# A nanobody against the DNA mimic protein DMP19

Our target was a bacterial protein containing the C-terminal domain of the DNA mimic DMP19.

Target sequence: MNISNAAVDAVFAKYADKDVDIQSLNDFDRSVILSISAQGIIDSGGFITFFEGDIQEGVDYQWFVDAYRNIGMEQLATNFAEILSLFPEGTPQVDLDERQNHLLRFFDDESPEYINILGALENAFFDNNESVYAAAEAYIVAKS

The binder was a nanobody of 112 residues.

Starting design: EVQLVESGGGLVQAGGSLRLSCVASGITSVTYYMAWYRQPPGNERDWVATILFFITSYADSVKGRFTVSRDNAKNTLYLQMNSLEPEDTATYYCWDHQENIWGQGTLVTVSS

Backbone model:
């Protein structure tokens, strides 16, 4: 048994065989699920990969900021919010084509300012999976 | 003991499809955070796809062609690979974050 992650694993286990509607989750479970899920994806491929991911329709990206903040990862929450502000309305576009067009600006050599800003902000997220798990475990223990 | 066993690899012509499976055994908790990696001959292991609860994500080189999925009742992770290219030739490994374990791999060879 992996004792260090048992509380987080238990939250995920509640929903293991269900078509989960993220909008219907209570704030506590949503905070754990969103912070762990985002962190794992960002660790693998950065924020560009995260924004291109298959995220459930209707999920508000601000909820990821709230999730990191709720589990006590204040710097990550602040950086996440600043990354969201790079999008025109402070959140990634719901429409895939519109979102992909904006993401192209991050890779456009003619606009290196966005690539540099994103890179500086996302650096804090890399190699941080263990810390986010630990914060989520502490959050669960504090609320139980 | 927790083990991951990949299967479904083989020889396929370019443009073809394969479906890989990774069966987890000895698991006492639900698997919600798993990934596929691949190691091309003579190269390092590269990330391919992750499934983390409700989010899936893909490396740029496989987007639109590969789909990761999971059947929790069978403790099985899948990788559906379509429109295969010779550059997809590699040994494919599944990885489980919760136990931090790897499978032994399954070889995919894509001929031109």
């Amino acid at each position: 048994m992996n004792i260090s992650n048992a509380a987080v694993d238990a939250v995920f286990a509640k929903y293991a065989d269900k078509d989960v509607d993220i909008q219907s989750l209570n704030d506590f479970d949503r905070s754990v699920i969103l912070s762990i899920s985002a962190q794992g994806i960002i660790d693998s491929g950065g924020f560009i990969t995260f924004f291109e991911g298959d995220i459930q329709e209707g999920v508000d990206y601000q909820w990821f900021v709230d999730a990191y903040r709720n589990i006590g990862m204040e710097q990550l929450a602040t950086n996440f919010a600043e990354i969201l502000s790079l999008f025109p309305e402070g959140t990634p576009q719901v429409d895939l084509d519109e979102r992909q067009n904006h993401l192209l600006r991050f890779f456009d050599d003619e606009s290196p300012e966005y690539i540099n800003i994103l890179g500086a902000l996302e650096n804090a997220f890399f190699d941080n999976n263990e810390s986010v798990y630990a914060a989520a475990e502490a959050y669960i223990v504090a609320k139980s | 003991e927790v083990q991951l066993v990949e299967s479904g690899g083989g020889l396929v012509q370019a443009g073809g499809s394969l479906r890989l499976s990774c069966v987890a055994s000895g698991i006492t908790s639900v698997t919600y955070y798993m990934a596929w990696y691949r190691q091309p001959p003579g190269n390092e292991r590269d990330w391919v796809a992750t499934i983390l609860f409700f989010i899936t994500s893909y490396a740029d080189s496989v987007k639109g062609r590969f789909t990761v999925s999971r059947d929790n009742a069978k403790n099985t992770l899948y990788l559906q690979m379509n429109s295969l290219e010779p550059e997809d030739t590699a040994t494919y490994y599944c990885w489980d974050h919760q136990e931090n374990i790897w499978g032994q791999g399954t070889l995919v060879t894509v001929s031109s």

The site was mostly helical, taking in target residues D9 and F12, a stretch from I33 to F50, and N129 and Y133. The nanobody met it with all three CDR loops and part of its framework. I'll number residues sequentially along each chain, without an antibody scheme. Every structure and binding change here came from a computer model of each mutant's interface, and none was measured.

## H to F at position 97

Following the mutation of H to F at position 97, the complex showed impaired predicted binding. In CDR3, histidine had hydrogen-bonded to target N129 and rested against Y133. Phenylalanine, with no ring nitrogen to offer, lay against target I3 instead, probably a poor trade.

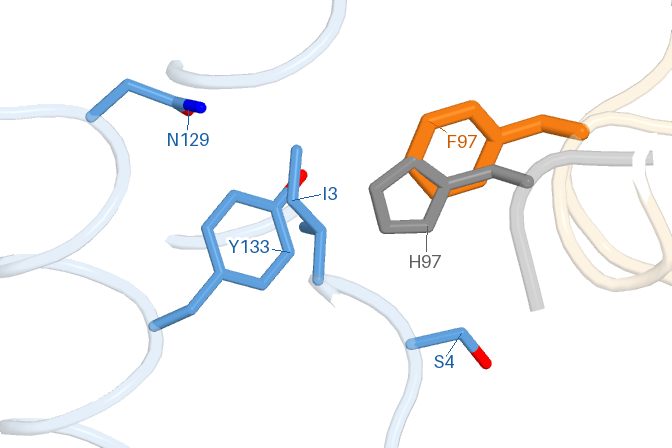
H to F at position 97 near target I3, N129 and Y133, with the old side chain gray, the new one orange and target residues blue. In every panel, a dashed line is a polar contact in that particular model; some don't hold up in repeat predictions, and the text doesn't count them.

## L to Q at position 52

Computed for L to Q at position 52: weaker binding to the target. This CDR2 leucine had sat against target I36, S37 and G40. Glutamine met S37 and I41, the pose shifted, and binder Y32 lost its hold on target D9. A polar amide seemed ill suited to this largely nonpolar patch.

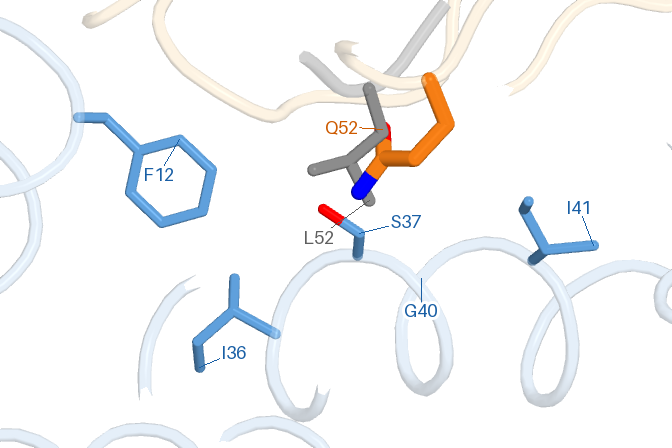
L to Q at position 52, with target I36, S37, G40 and I41.

## Y to S at position 32

The mutant with Y to S at position 32 was predicted to be a far weaker binder than the best design so far. The CDR1 tyrosine had hydrogen-bonded to target D9 and Y133 while leaning on D9 and F12. Serine kept a hydroxyl but presumably lacked the reach, and no reliable pose emerged.

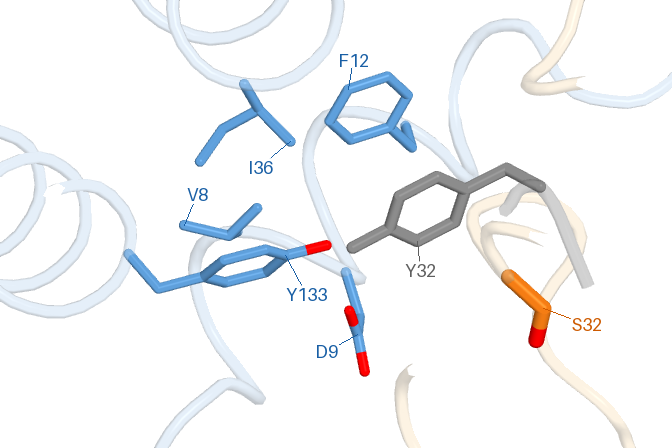
Y to S at position 32, laid onto the earlier pose, with target D9, F12 and Y133.

## L to W at position 52

Following L to W at position 52, modelled binding was severely impaired, and the nanobody could not be placed with confidence. Leucine had lain right against the target helix at G40, where tryptophan's double ring probably found too little room.

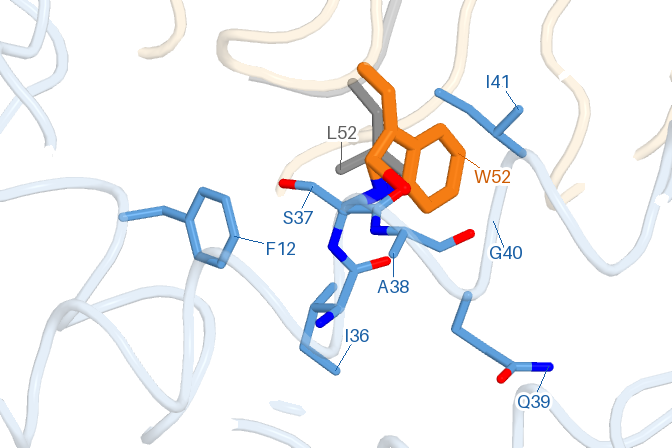
L to W at position 52, with target I36, S37 and G40.

## T to L at position 56

Computed for T to L at position 56: weaker binding. The backbone of this CDR2 threonine had hydrogen-bonded to the backbone of target D54, whereas leucine only grazed target G53 and D54. Why a new side chain undid a backbone bond, the contacts did not reveal.

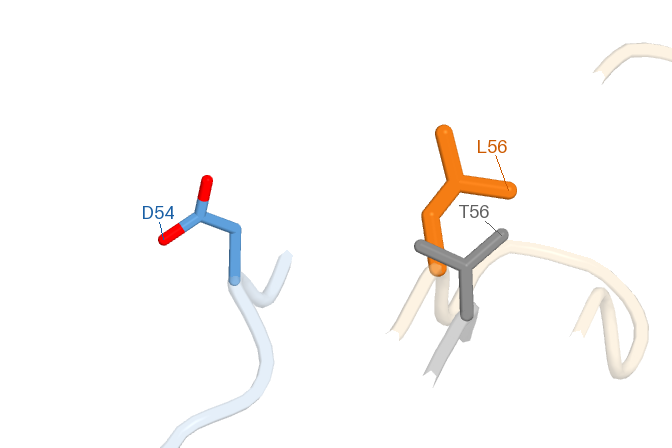
T to L at position 56, with target D54.

## Y to I at position 32

With Y to I at position 32, the predicted binder was much weaker than the best design so far, and its pose was uncertain. Isoleucine offered a greasy surface for target F12, but nothing to replace tyrosine's hydrogen bonds to D9 and Y133. Hydrophobicity alone was apparently not enough.

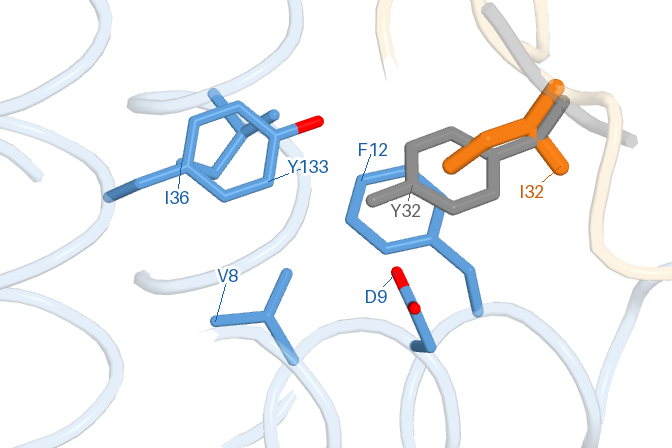
Y to I at position 32, with target D9, F12 and Y133.

## I to M at position 55

Following I to M at position 55, the complex showed greatly improved predicted binding. Methionine kept this CDR2 position's contacts with target S37 and I41 and added target F50. Its longer, flexible side chain likely reached nonpolar surface that branched isoleucine could not. Nearby, binder T50 gained a hydrogen bond to target S44. This became the best design so far, and we carried M55 forward.

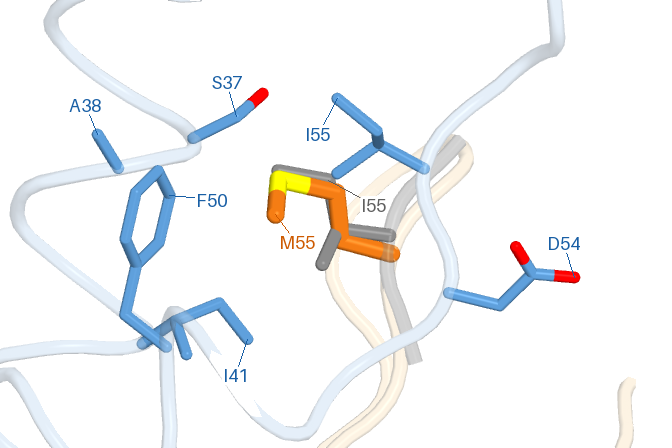
I to M at position 55, with target S37, I41 and F50.

## T to Y at position 50

Computed for T to Y at position 50: far weaker binding. In place of threonine's bond to target S44, tyrosine pressed on target I41 and T49 and hydrogen-bonded to the T49 backbone. But the pose moved, parting binder Y32 from target D9 and binder W47 from S44. The large CDR2 ring seemed to fit only by displacing the nanobody.

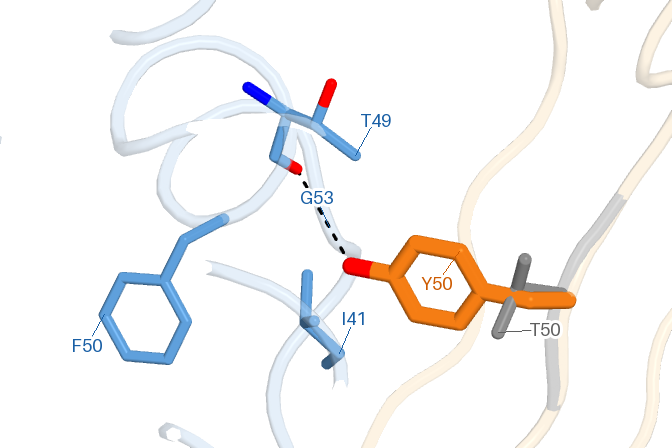
T to Y at position 50, the old binder laid onto the new pose, with target I41, T49 and F50.

## H to F at position 97, alongside M55

The mutant with H to F at position 97 was predicted to bind more weakly than the best design so far. This time phenylalanine kept target Y133, touched I3 and bonded to N2 through its backbone. What both attempts lacked was histidine's hydrogen bond to target N129, suggesting that this bond mattered.

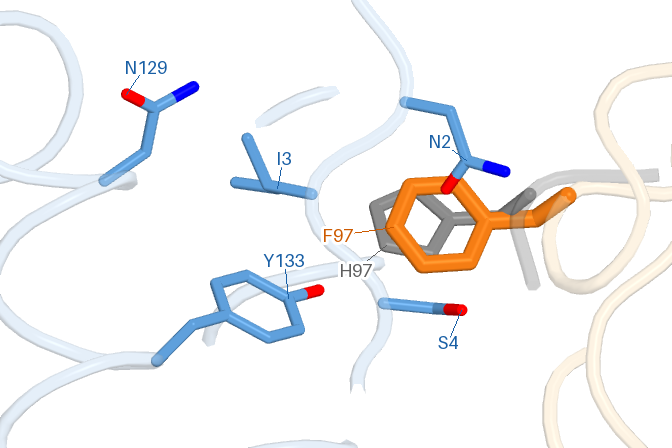
H to F at position 97, with target N2, I3, N129 and Y133.

## S to N at position 57

Following S to N at position 57, predicted binding fell sharply. The small CDR2 serine had nestled against target I41. Asparagine hydrogen-bonded to the backbone of target T49 instead, and the pose shifted. Binder W47 and T50 both lost target S44, so the new bond probably cost more than it brought.

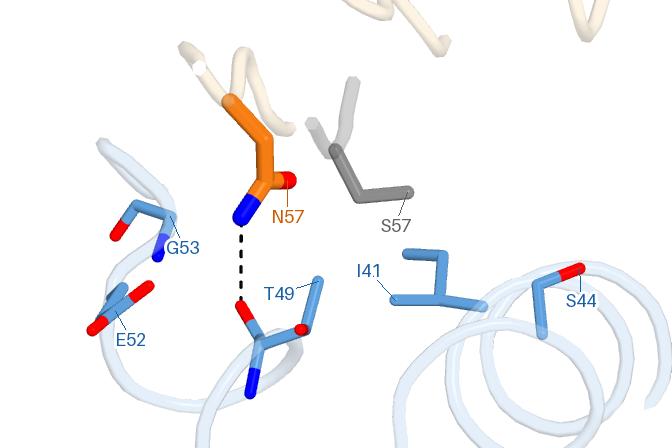
S to N at position 57, with target I41, S44 and T49.

## Y to H at position 33

Computed for Y to H at position 33: weaker binding. This CDR1 tyrosine had covered target G40 and Y133. Histidine left G40 and hydrogen-bonded to Y133, while binder Y32 lost its own bond to Y133 and binder H97 its bond to target N129. The smaller ring may have unsettled this polar network.

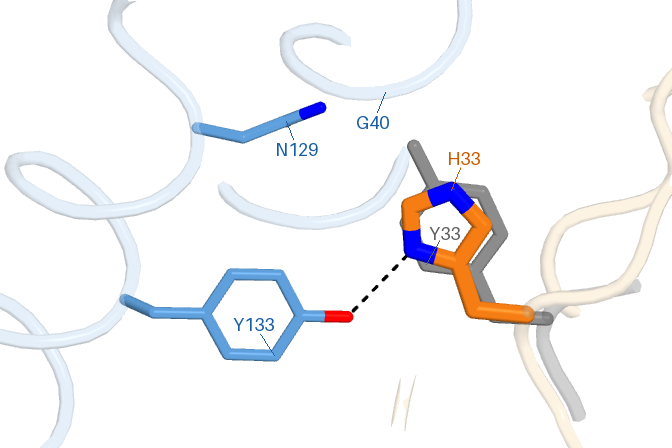
Y to H at position 33, with target G40, N129 and Y133.

## Y to R at position 32

The mutant with Y to R at position 32 was a far weaker predicted binder than the best design so far. You might expect arginine to pair with acidic target D9, but no trustworthy pose appeared. Charge apparently could not replace a ring that lay on target F12 and held a hydroxyl in place.

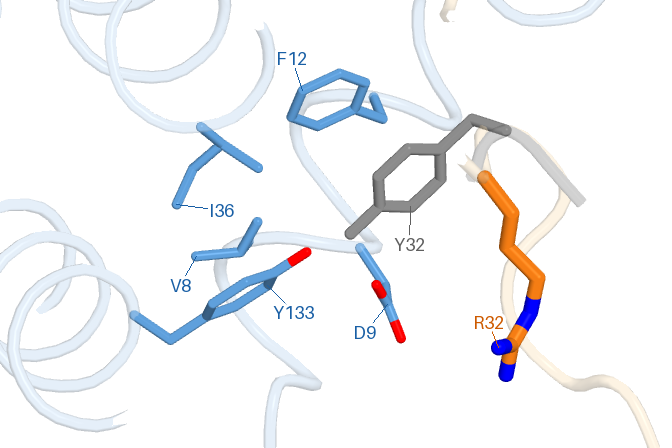
Y to R at position 32, with target D9, F12 and Y133.

## L to F at position 52

Following L to F at position 52, modelled binding was badly impaired, with no dependable placement of the nanobody. Leucine had by now been sitting among target F12, S37 and G40. Phenylalanine was just as nonpolar, so its bulk and rigidity were the likely trouble, as with tryptophan.

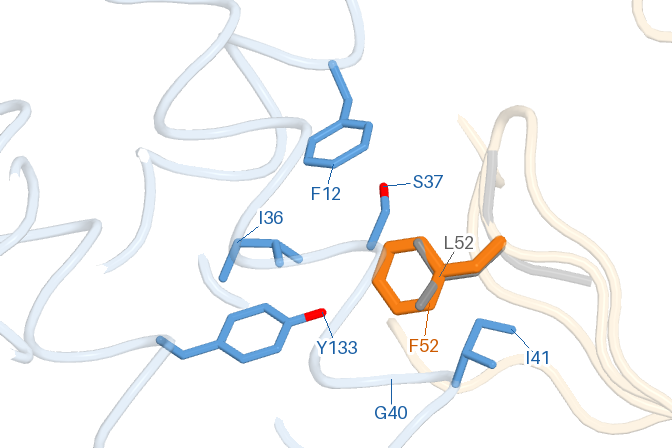
L to F at position 52, with target F12, S37 and G40.

## S to L at position 57

Computed for S to L at position 57: much weaker binding. Leucine kept serine's contact with target I41 and added T49 and G53, yet binder Y32 lost target D9 and binder W47 lost target S44. With both a polar and a nonpolar replacement faring badly, I would infer that this position needed to stay small.

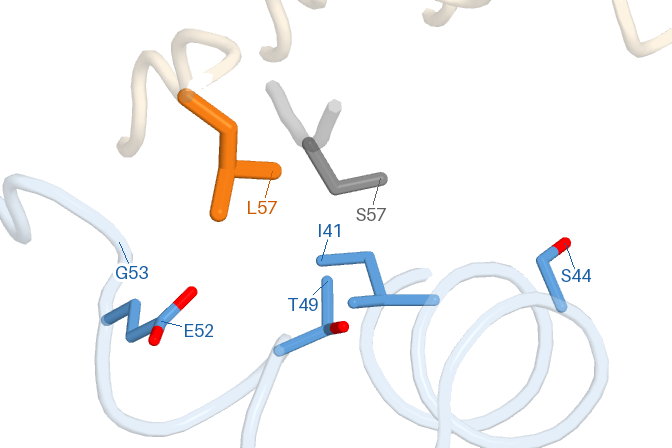
S to L at position 57, with target I41, T49 and G53.

## Y to K at position 32

With Y to K at position 32, the nanobody was predicted to bind far more weakly than the best design so far, and its position was unresolved. Like arginine, lysine offered target D9 a positive charge but gave F12 no ring. Tyrosine's combination of shape and hydrogen bonding seemed hard to replace.

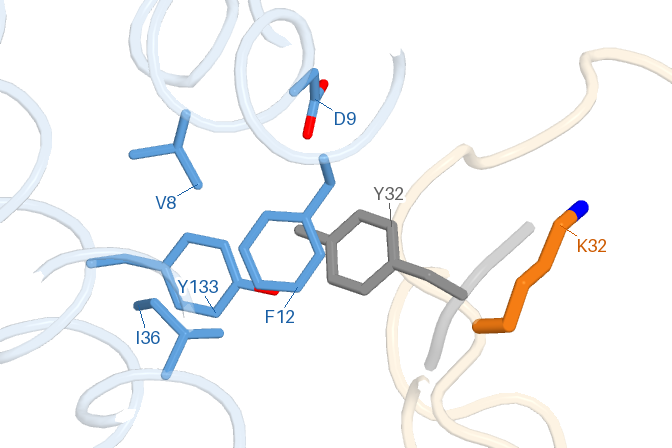
Y to K at position 32, with target D9, F12 and Y133.

## F to Y at position 53

Following F to Y at position 53, the complex showed impaired predicted binding. This CDR2 phenylalanine had sat in a hydrophobic cluster of target F12, Y15, V20 and I33. Tyrosine lost Y15 and made no hydrogen bond, so its hydroxyl was probably a burden in these oily surroundings.

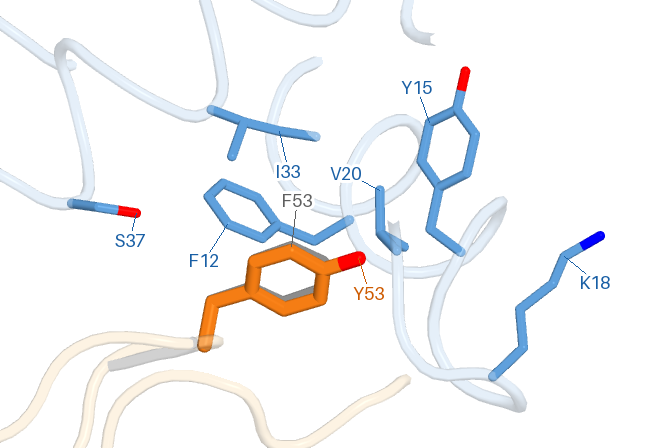
F to Y at position 53, with target F12, Y15, V20 and I33.

## L to V at position 52

Computed for L to V at position 52: tighter binding. Valine kept target S37 and G40 and exchanged F12 for I41, while binder K63 gained packing against target E52. A compact nonpolar side chain plausibly fitted the helix more comfortably, consistent with the losses for glutamine and the aromatics. V52 joined M55 in the new best design so far.

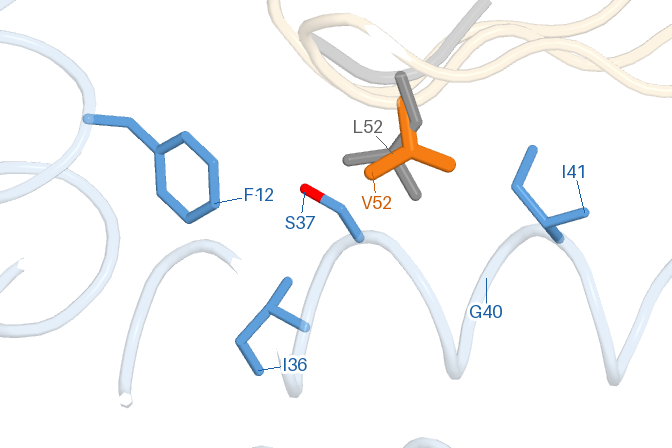
L to V at position 52, with target F12, S37, G40 and I41.

## Y to G at position 33

The mutant with Y to G at position 33 was a much weaker predicted binder than the best design so far. Tyrosine had lain over target G40, whereas glycine made no lasting contact, and binder Y32 lost its bond to target Y133. As with histidine, the full ring seemed necessary to cover G40 and support its neighbor.

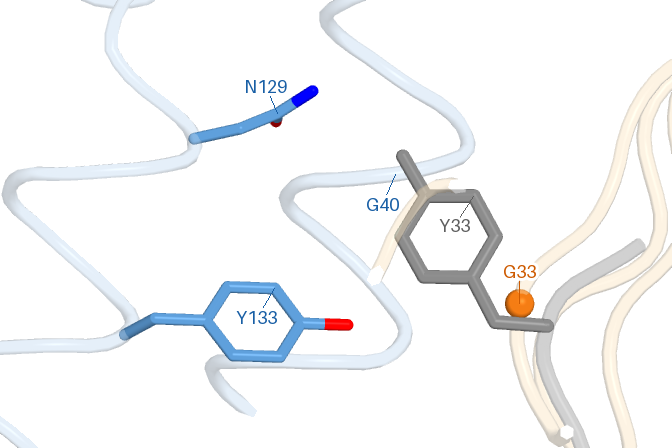
Y to G at position 33, with target G40, N129 and Y133.

## The resulting design

The best design overall carried I to M at position 55 and L to V at position 52. It was predicted to bind far better than the start, with a confidently modelled interface in which M55 also reached target F64.

Final design: EVQLVESGGGLVQAGGSLRLSCVASGITSVTYYMAWYRQPPGNERDWVATIVFFMTSYADSVKGRFTVSRDNAKNTLYLQMNSLEPEDTATYYCWDHQENIWGQGTLVTVSS

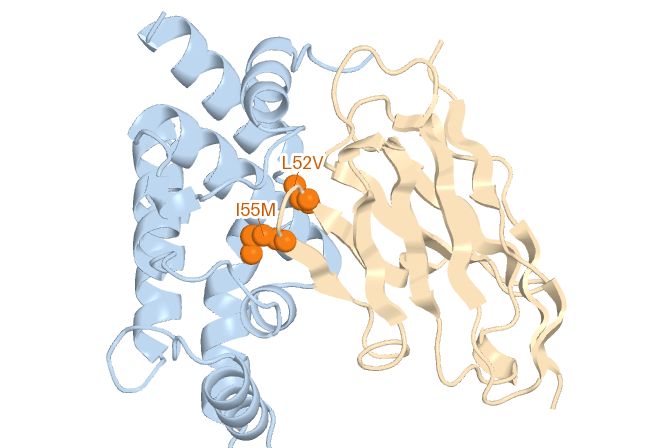
The whole final complex, with the target pale blue, the binder pale orange and the side chains changed at positions 52 and 55 as orange spheres.

## What this target wants from a binder

The predictions favored a hydrophobic CDR2 with carefully sized side chains: compact valine at 52 against target G40 and I41, long methionine at 55 reaching target F50 and F64, and phenylalanine at 53 in the cluster around target F12. Binder F54 on target I22 and L34, and the salt bridge from binder K63 to target E52, were also present but never varied.

Around that core, the predictions favored tyrosine at 32 for target D9, F12 and Y133, tyrosine at 33 over target G40, histidine at 97 for target N129, and threonine at 50 for target S44. Threonine was also preferred at 56, and small serine at 57.

They argued against aromatic or polar side chains at 52, a hydroxyl at 53, extra bulk at 50 or 57, and giving up either CDR1 tyrosine. Above all, new local contacts did not pay in these models when the nanobody lost its hold on target D9 or S44.